Nanobody mutations against a Bacillaceae (2Fe-2S) ferredoxin domain-containing protein

Target sequence: MKQLNHPFTKQLFLCNGKSCSRNGAEDVTKAIRDEIRQVNAEHDIHTTKTLCNGKCQEGPIVIVYPEGIWYGGMTEEGGRKLIERIIGKTEQ

Starting nanobody: QVQLVESGGGLVQPGGSLRLSCAASGSVSNIDTMGWYRQAPGEQRESVASMSSDGKTRYADSVKGRFTISRDNAKNTVALQMNSLKPEDTAVYYCHAILELGRGLYDYWGQGTQVTVSS

Predicted complex (target, then binder):
Amino acid sequence: MKQLNHPFTKQLFLCNGKSCSRNGAEDVTKAIRDEIRQVNAEHDIHTTKTLCNGKCQEGPIVIVYPEGIWYGGMTEEGGRKLIERIIGKTEQ
Amino acid sequence: QVQLVESGGGLVQPGGSLRLSCAASGSVSNIDTMGWYRQAPGEQRESVASMSSDGKTRYADSVKGRFTISRDNAKNTVALQMNSLKPEDTAVYYCHAILELGRGLYDYWGQGTQVTVSS
């Protein structure tokens, strides 16, 4: 096995397991990915859809890496704002 | 704590208009985004419209051209002008606010106001 040397600047894990999807995770995922595209951040922010992560009852779950911050009950507007916040920090 | 109070819901005929209003109170200084969600029985709650503090707006495709969001940052209010209403717009409408506090994002919800579009 080989340790990789090039981690993403930011990576978001977007829960799309059964419970998260029942609570609108597909709309949250679309909103986040569309915002990343609109601000031309596809090369800086990687998104990964996941299945159940053990907190899906509090879904939609979004996890921000490398910080390890967990959001429950994520909304479309919350997801867009999260991207704007990430980009704002990068530009400063 | 932030409290959100909606008003302006009701019963209207197809093609009619309603204006929803939402007032935020409490610790309102950090509100960034205000907007509206709706939920019909048996459906997921869906985004309708939002406005950030800098005036940037977003609309769901199903309401573009019919609904207009407006915001008074000094009063911490948001309004939704709903024109050309359709039976499909029947739902409970919720006010939603996003706050940026320290290292985190937080949100608050109103109790909802019923909008019914029916003959």

The site centers on a charged target helix bearing Glu77, Arg80, Lys81, Leu82 and Arg85, with Thr75 in the loop before it. In the starting nanobody, Asp32 (CDR1) forms a salt bridge with target Lys81, and Glu100 (CDR3) with Lys81 and Arg85. Framework residues Tyr37 and Ser47 hydrogen-bond to target Glu77, while Leu105 (CDR3) lies against target Lys81, Leu82 and Arg85.

All structures and binding outcomes here are computed, and none is measured. Mutations are always in the nanobody, which is numbered sequentially along its chain rather than by an antibody scheme.

Mutant 1. Between the starting design and Thr33Tyr/Leu99Gln/Gly102Gln, the better predicted binder is the mutant. Thr33 in CDR1 has no steady contact, whereas the longer tyrosine rests against target Glu77, Lys81 and Glu84 and hydrogen-bonds to Glu84. In CDR3, position 99 stays off the target and position 102 keeps its backbone hydrogen bond to target Arg85, though Arg103 loses its own. The tyrosine is the likeliest contributor, but it is not tested alone. All three mutations carry forward.

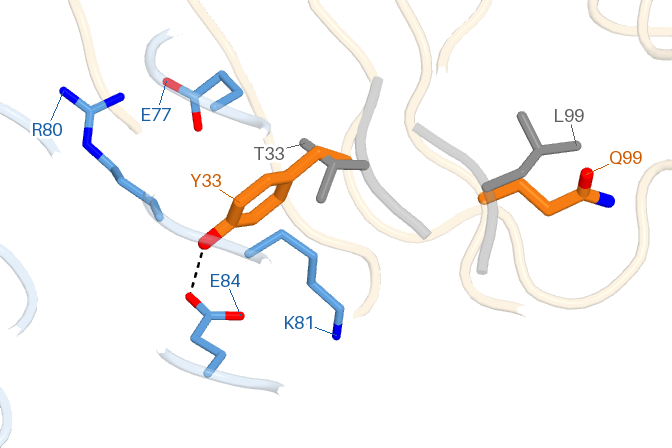
Thr33Tyr and Leu99Gln near target Glu77, Arg80, Lys81 and Glu84, with old side chains gray, new ones orange and target residues blue. In every panel, a dashed line is a polar contact in that particular model; some don't hold up in repeat predictions, and the text doesn't count them.

Mutant 2. Asp32Tyr/Tyr33Phe sharply weakens predicted affinity. The model no longer places the nanobody reliably, so new contacts cannot be read. The mutations remove the charge that pairs with target Lys81 and the hydroxyl that bonds to target Glu84. Either loss could matter, and aromatic bulk does not appear to compensate.

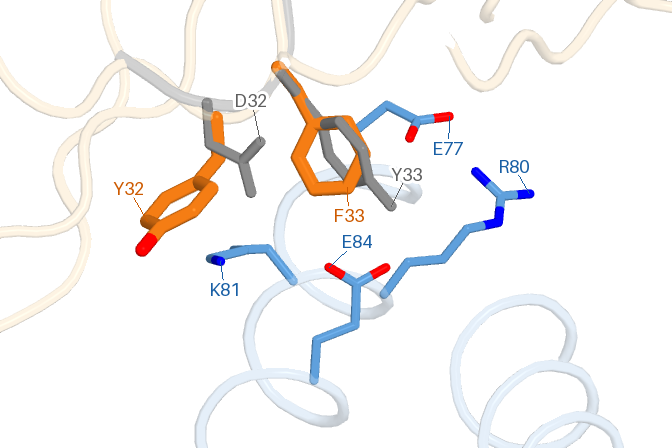
Asp32Tyr and Tyr33Phe overlaid on the earlier pose, with target Glu77, Arg80, Lys81 and Glu84.

Mutant 3. For Tyr33Thr/Gln102Gly/Gly104Asn, the computed effect on complex formation is a large loss. No dependable binding mode emerges. Threonine gives up the ring's reach along the target helix, and asparagine adds a side chain in CDR3 where glycine only brushes target Tyr71 and Arg85.

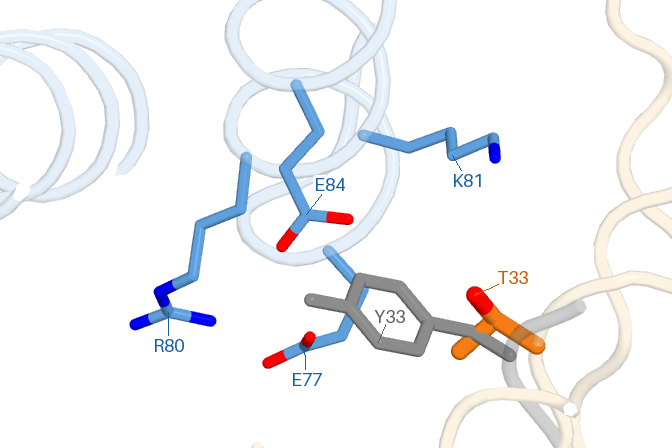
Tyr33Thr with target Glu77, Arg80, Lys81 and Glu84.

Mutant 4. Set against Asp32Ser/Leu105Val, the best design so far is predicted to bind far better. The mutant's position is unresolved. Serine cannot replace the salt bridge to target Lys81, and the shorter valine may not fill leucine's place among target Tyr71, Lys81, Leu82 and Arg85.

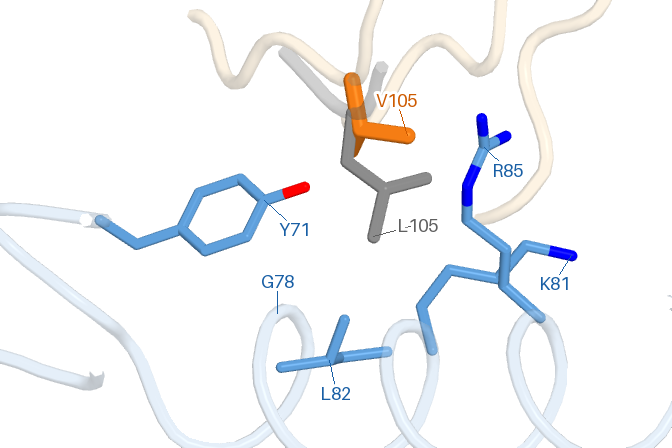
Leu105Val overlaid on the earlier pose, with target Tyr71, Leu82 and their neighbors.

Mutant 5. Tyr33Phe/Ile98Leu greatly lowers predicted affinity. Both changes are conservative, yet the complex becomes uncertain. Phenylalanine again lacks the hydroxyl for target Glu84, while leucine moves the branch point of a CDR3 side chain that sits against target Glu77 and Lys81. Their effects cannot be separated.

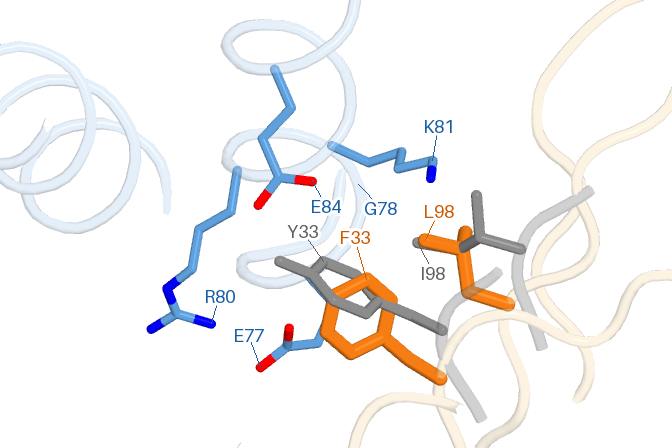
Ile98Leu and Tyr33Phe near target Glu77, Lys81 and Glu84.

Mutant 6. With Lys56Ile/Arg58Gly, modelled complex formation falls steeply. No trustworthy placement remains. In the best design so far, Lys56 forms salt bridges with target Glu35 and Glu84, and Arg58 pairs with Glu35, hydrogen-bonds to Gln38 and leans on Arg80. Stripping both positive charges from CDR2 probably leaves those glutamates poorly matched.

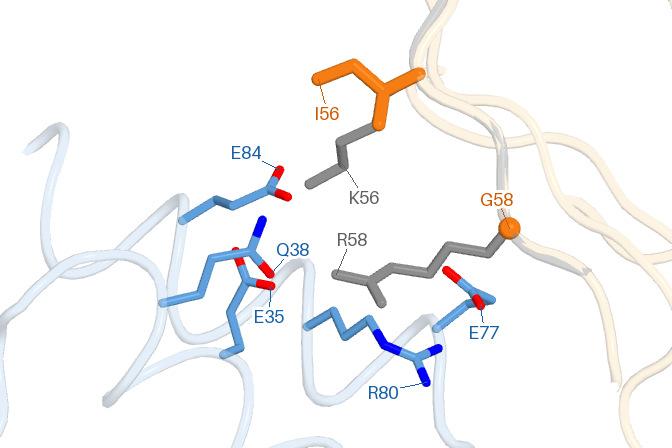
Lys56Ile and Arg58Gly overlaid on the earlier pose, with target Glu35, Gln38, Arg80 and Glu84.

Mutant 7. Comparing Asp32Met/Tyr33Arg/Leu105Met with the best design so far, the prediction strongly favors the latter. The mutant has no settled pose. Methionine at 32 drops the salt bridge to target Lys81. Arginine at 33 could pair with the target's glutamates but would also sit near its Lys81, and methionine at 105 trades a branched shape for a flexible one.

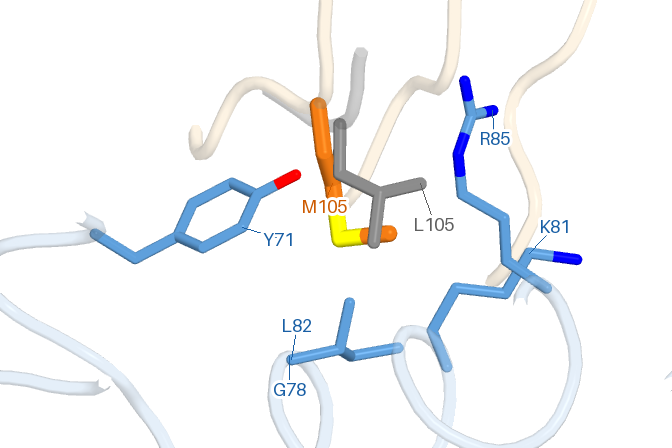
Leu105Met overlaid on the earlier pose, with target Tyr71, Lys81, Leu82 and Arg85.

Mutant 8. Tyr33Thr/Gln102Gly weakens predicted affinity. Threonine only grazes target Glu77, losing tyrosine's contacts with Lys81 and Glu84, while glycine keeps the backbone bond to target Arg85. The Lys56 salt bridge to target Glu35 and the Leu101 backbone bond to target Arg85 also disappear. The direct losses point to position 33. Mutant 3 differs only by Gly104Asn and has a larger predicted drop, suggesting that asparagine does additional harm.

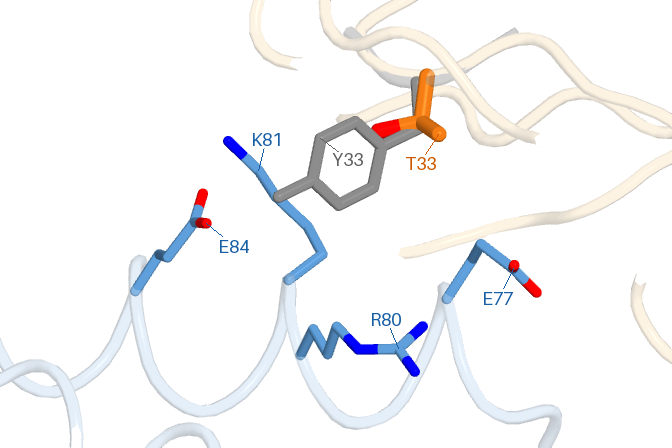
Tyr33Thr beside target Glu77, Arg80, Lys81 and Glu84.

Mutant 9. The computed consequence of Arg58Gln/His96Ser/Leu101Ile is a major loss of binding. The nanobody cannot be positioned with confidence. Glutamine lacks the charge for target Glu35, and serine removes the CDR3 ring resting on target Thr75. Leu101 bonds to target Arg85 through its backbone, which a beta-branched isoleucine might reposition.

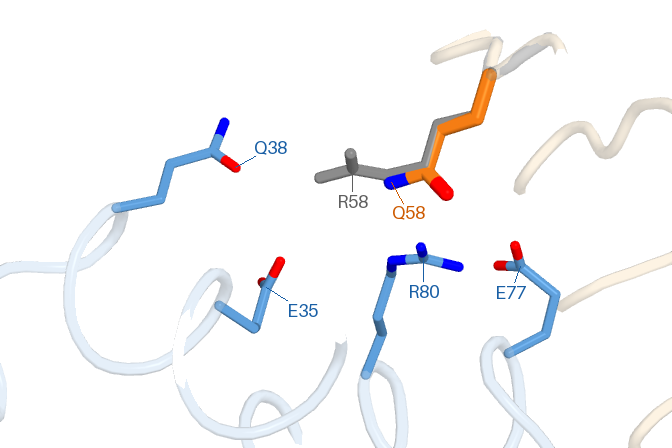
Arg58Gln overlaid on the earlier pose, with target Glu35, Gln38, Glu77 and Arg80.

Mutant 10. Of Ser50Phe/Leu101Arg and the best design so far, the mutant is by far the weaker predicted binder. Its docking is uncertain. Ser50 in CDR2 hydrogen-bonds to target Glu77, which phenylalanine cannot do and might crowd. Arginine at 101 may also be repelled by target Arg85.

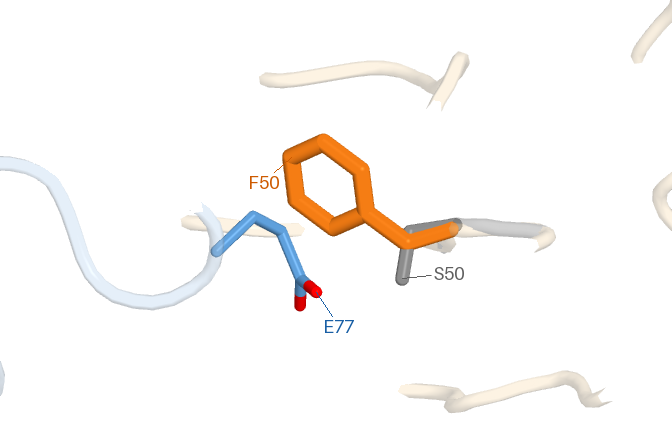
Ser50Phe overlaid on the earlier pose, with target Glu77.

Mutant 11. Asn30Gly/Thr57Ile improves predicted affinity. Neither position, in CDR1 and CDR2 respectively, steadily touches the target before or after. Nanobody Tyr33 gains contact with target Arg80, so a shift in the loops is possible, but the contacts offer no direct explanation. Both mutations join the best design so far.

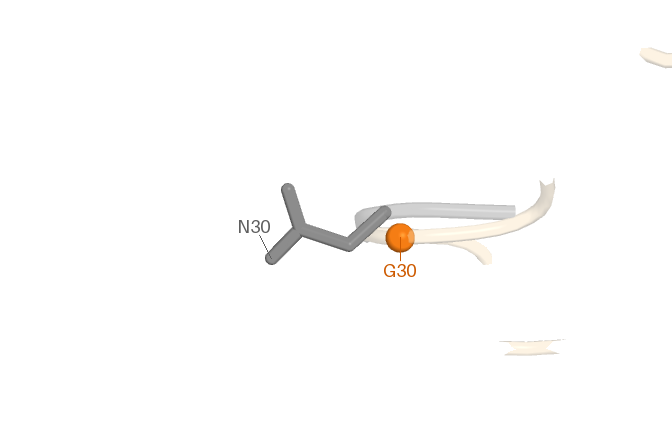
Asn30Gly, with no target residue close enough to draw.

Mutant 12. For Arg58His/Glu100Phe/Gly104His, the model shows a large loss in complex formation. It finds no convincing arrangement. Phenylalanine removes the salt bridges from Glu100 to target Lys81 and Arg85, and histidine at 104 adds bulk beside Arg85. Arg58 at this stage just rests against the like-charged target Arg80, so the cost of replacing it is less clear.

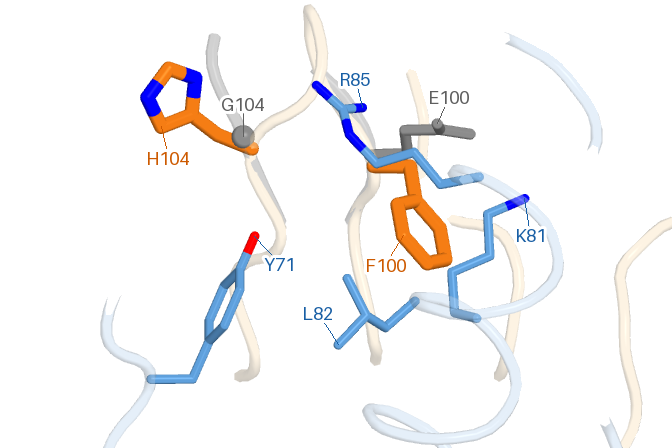
Glu100Phe and Gly104His overlaid on the earlier pose, with target Tyr71, Lys81, Leu82 and Arg85.

Mutant 13. Between Arg58Met/Glu100Gln and the best design so far, the latter is expected to bind much better. The mutant's pose is unreliable. Methionine removes a like-charge pairing with target Arg80, with no net benefit. Glutamine keeps glutamate's size but not its charge, which suggests that target Lys81 and Arg85 need an acidic partner, although the paired mutation prevents a firm conclusion.

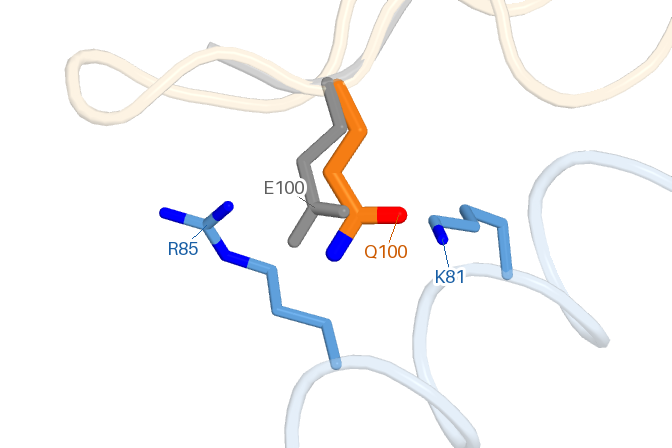
Glu100Gln overlaid on the earlier pose, with target Lys81 and Arg85.

Mutant 14. Val28Thr/Ser29Phe/Ser53Ile leaves predicted affinity about as it is. These CDR1 and CDR2 positions make no steady target contact with either set of side chains, which probably explains their tolerance. The mutations are not retained.

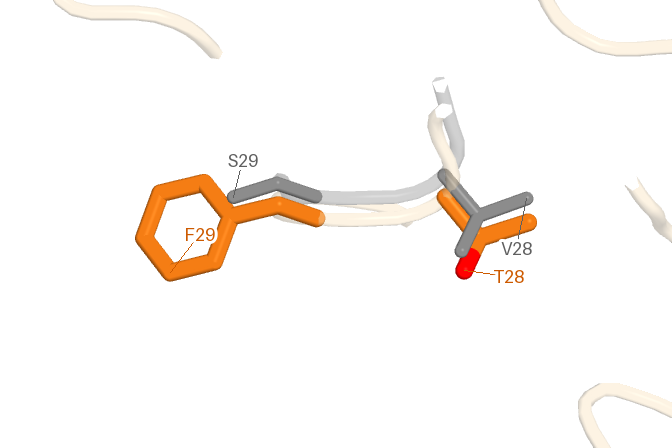
Val28Thr and Ser29Phe, with no target residue close enough to draw.

Mutant 15. With His96Asn/Ile98Thr, computed complex formation suffers heavily. No clear binding mode survives. His96 lies against target Thr75, and Ile98 covers target Glu77, Gly78 and Lys81. Smaller polar replacements probably leave this part of the helix and its preceding loop poorly covered.

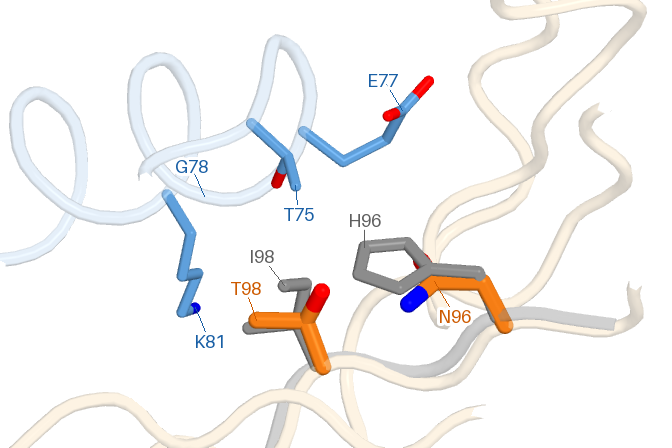
His96Asn and Ile98Thr overlaid on the earlier pose, with target Thr75, Glu77, Gly78 and Lys81.

Mutant 16. Set beside Ser50Gly/Arg103Lys/Asp107Ser, the best design so far is much the stronger predicted binder. Glycine loses serine's hydrogen bond and packing with target Glu77, and nanobody Tyr33 loses its contacts with target Arg80 and Lys81 and its bond to Glu84. In CDR3, position 103 still skims target Arg85, while 107 gives up faint contact with target Gly73 and Thr75. Ser50Gly is the likeliest cause, though it is not isolated.

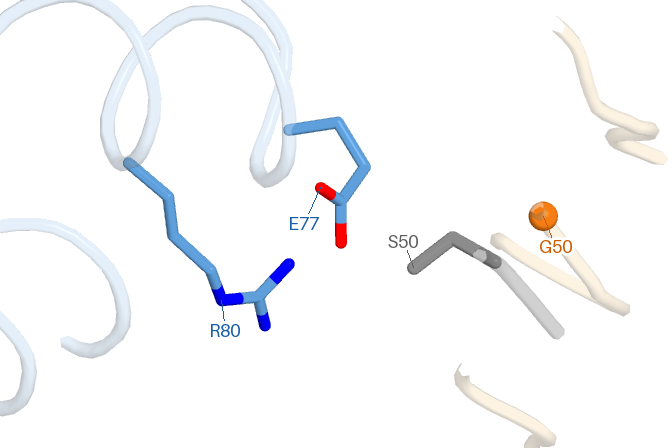
Ser50Gly with target Glu77 and Arg80.

Mutant 17. Ser29Phe/Asp54Val/Asp107Ala raises predicted affinity. Positions 29 and 54 stay off the target, and alanine drops aspartate's light contact with target Gly73 and Thr75. Elsewhere, nanobody His96 gains a hydrogen bond to target Thr75 and contact with Glu77, and Leu105 settles against target Tyr71. Removing acidic side chains may help CDR3 seat, but Asp107 also goes in mutant 16, and no single mutation can be credited. All three carry forward.

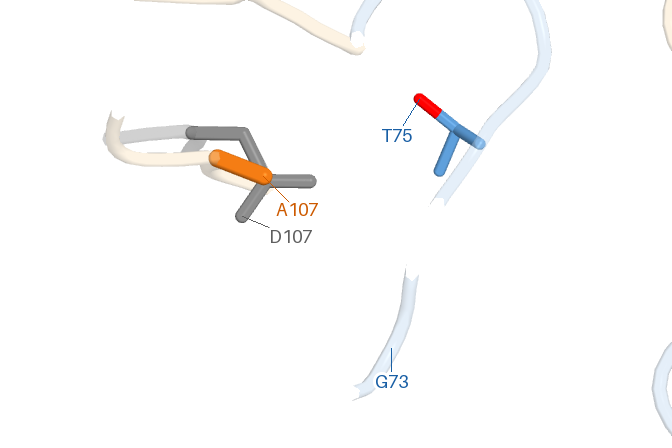
Asp107Ala with target Gly73 and Thr75.

Mutant 18. The modelled effect of Asp32Gly/Leu105Ile is a large loss of binding. The complex is again ill-defined. Glycine removes the salt bridge to target Lys81, and isoleucine reshapes the contact with target Tyr71 and Leu82. Every replacement of Leu105 comes with a replacement of Asp32, so the need for leucine itself remains open.

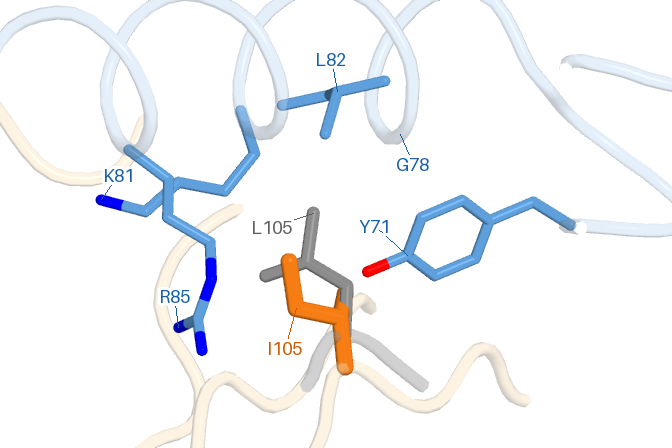
Leu105Ile overlaid on the earlier pose, with target Tyr71, Lys81, Leu82 and Arg85.

Mutant 19. Of Glu100Arg/Gly104Val and the best design so far, the latter is predicted to bind far better. The mutant cannot be placed reliably. Arginine would turn the salt bridges with target Lys81 and Arg85 into repulsion, and valine may crowd target Tyr71 and Arg85 or strain the loop.

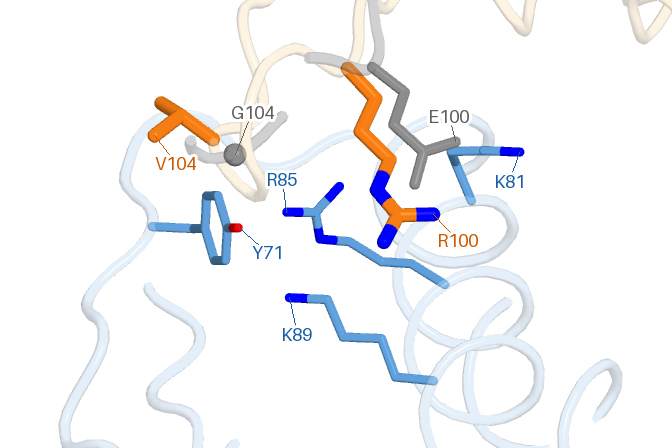
Glu100Arg and Gly104Val overlaid on the earlier pose, with target Tyr71, Lys81, Arg85 and Lys89.

The best design overall is mutant 17, with a confidently modelled interface and far better predicted binding than the start. It carries Ser29Phe/Asn30Gly/Thr33Tyr/Asp54Val/Thr57Ile/Leu99Gln/Gly102Gln/Asp107Ala.

Final nanobody: QVQLVESGGGLVQPGGSLRLSCAASGSVFGIDYMGWYRQAPGEQRESVASMSSVGKIRYADSVKGRFTISRDNAKNTVALQMNSLKPEDTAVYYCHAIQELQRGLYAYWGQGTQVTVSS

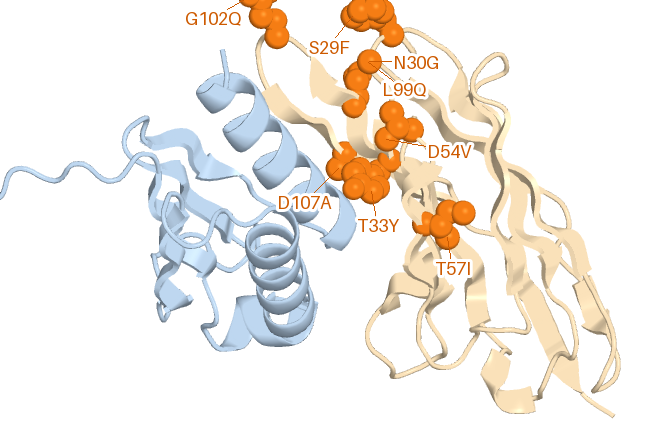
The final complex, with the target pale blue, the nanobody pale orange and side chains that differ from the start as orange spheres.

The predictions favor a binder that matches the charges along the target helix while covering its side chains, though grouped mutations make each positional preference an inference. Target Lys81 and Arg85 call for acidic partners, here Asp32 and Glu100. Target Glu77 calls for hydroxyls, supplied by Tyr37, Ser47 and Ser50. Tyrosine at 33 spans the helix and bonds to target Glu84, while Lys56 offers positive charge to target Glu35 and Glu84.

In CDR3, the favored arrangement has His96 at target Thr75, hydrophobic Ile98 and Leu105 against the helix, and the backbone of 101 and 102 bonded to target Arg85. Small glycine is preferred at 104.

The predictions argue against removing or reversing the paired charges, losing the hydroxyls at 33 and 50, or adding bulk at 104. Changes to Arg58 and to the packing residues also fare poorly in the combinations tried. Loop positions with little or no target contact offer the most room for change, and can accompany predicted gains that direct contacts do not explain.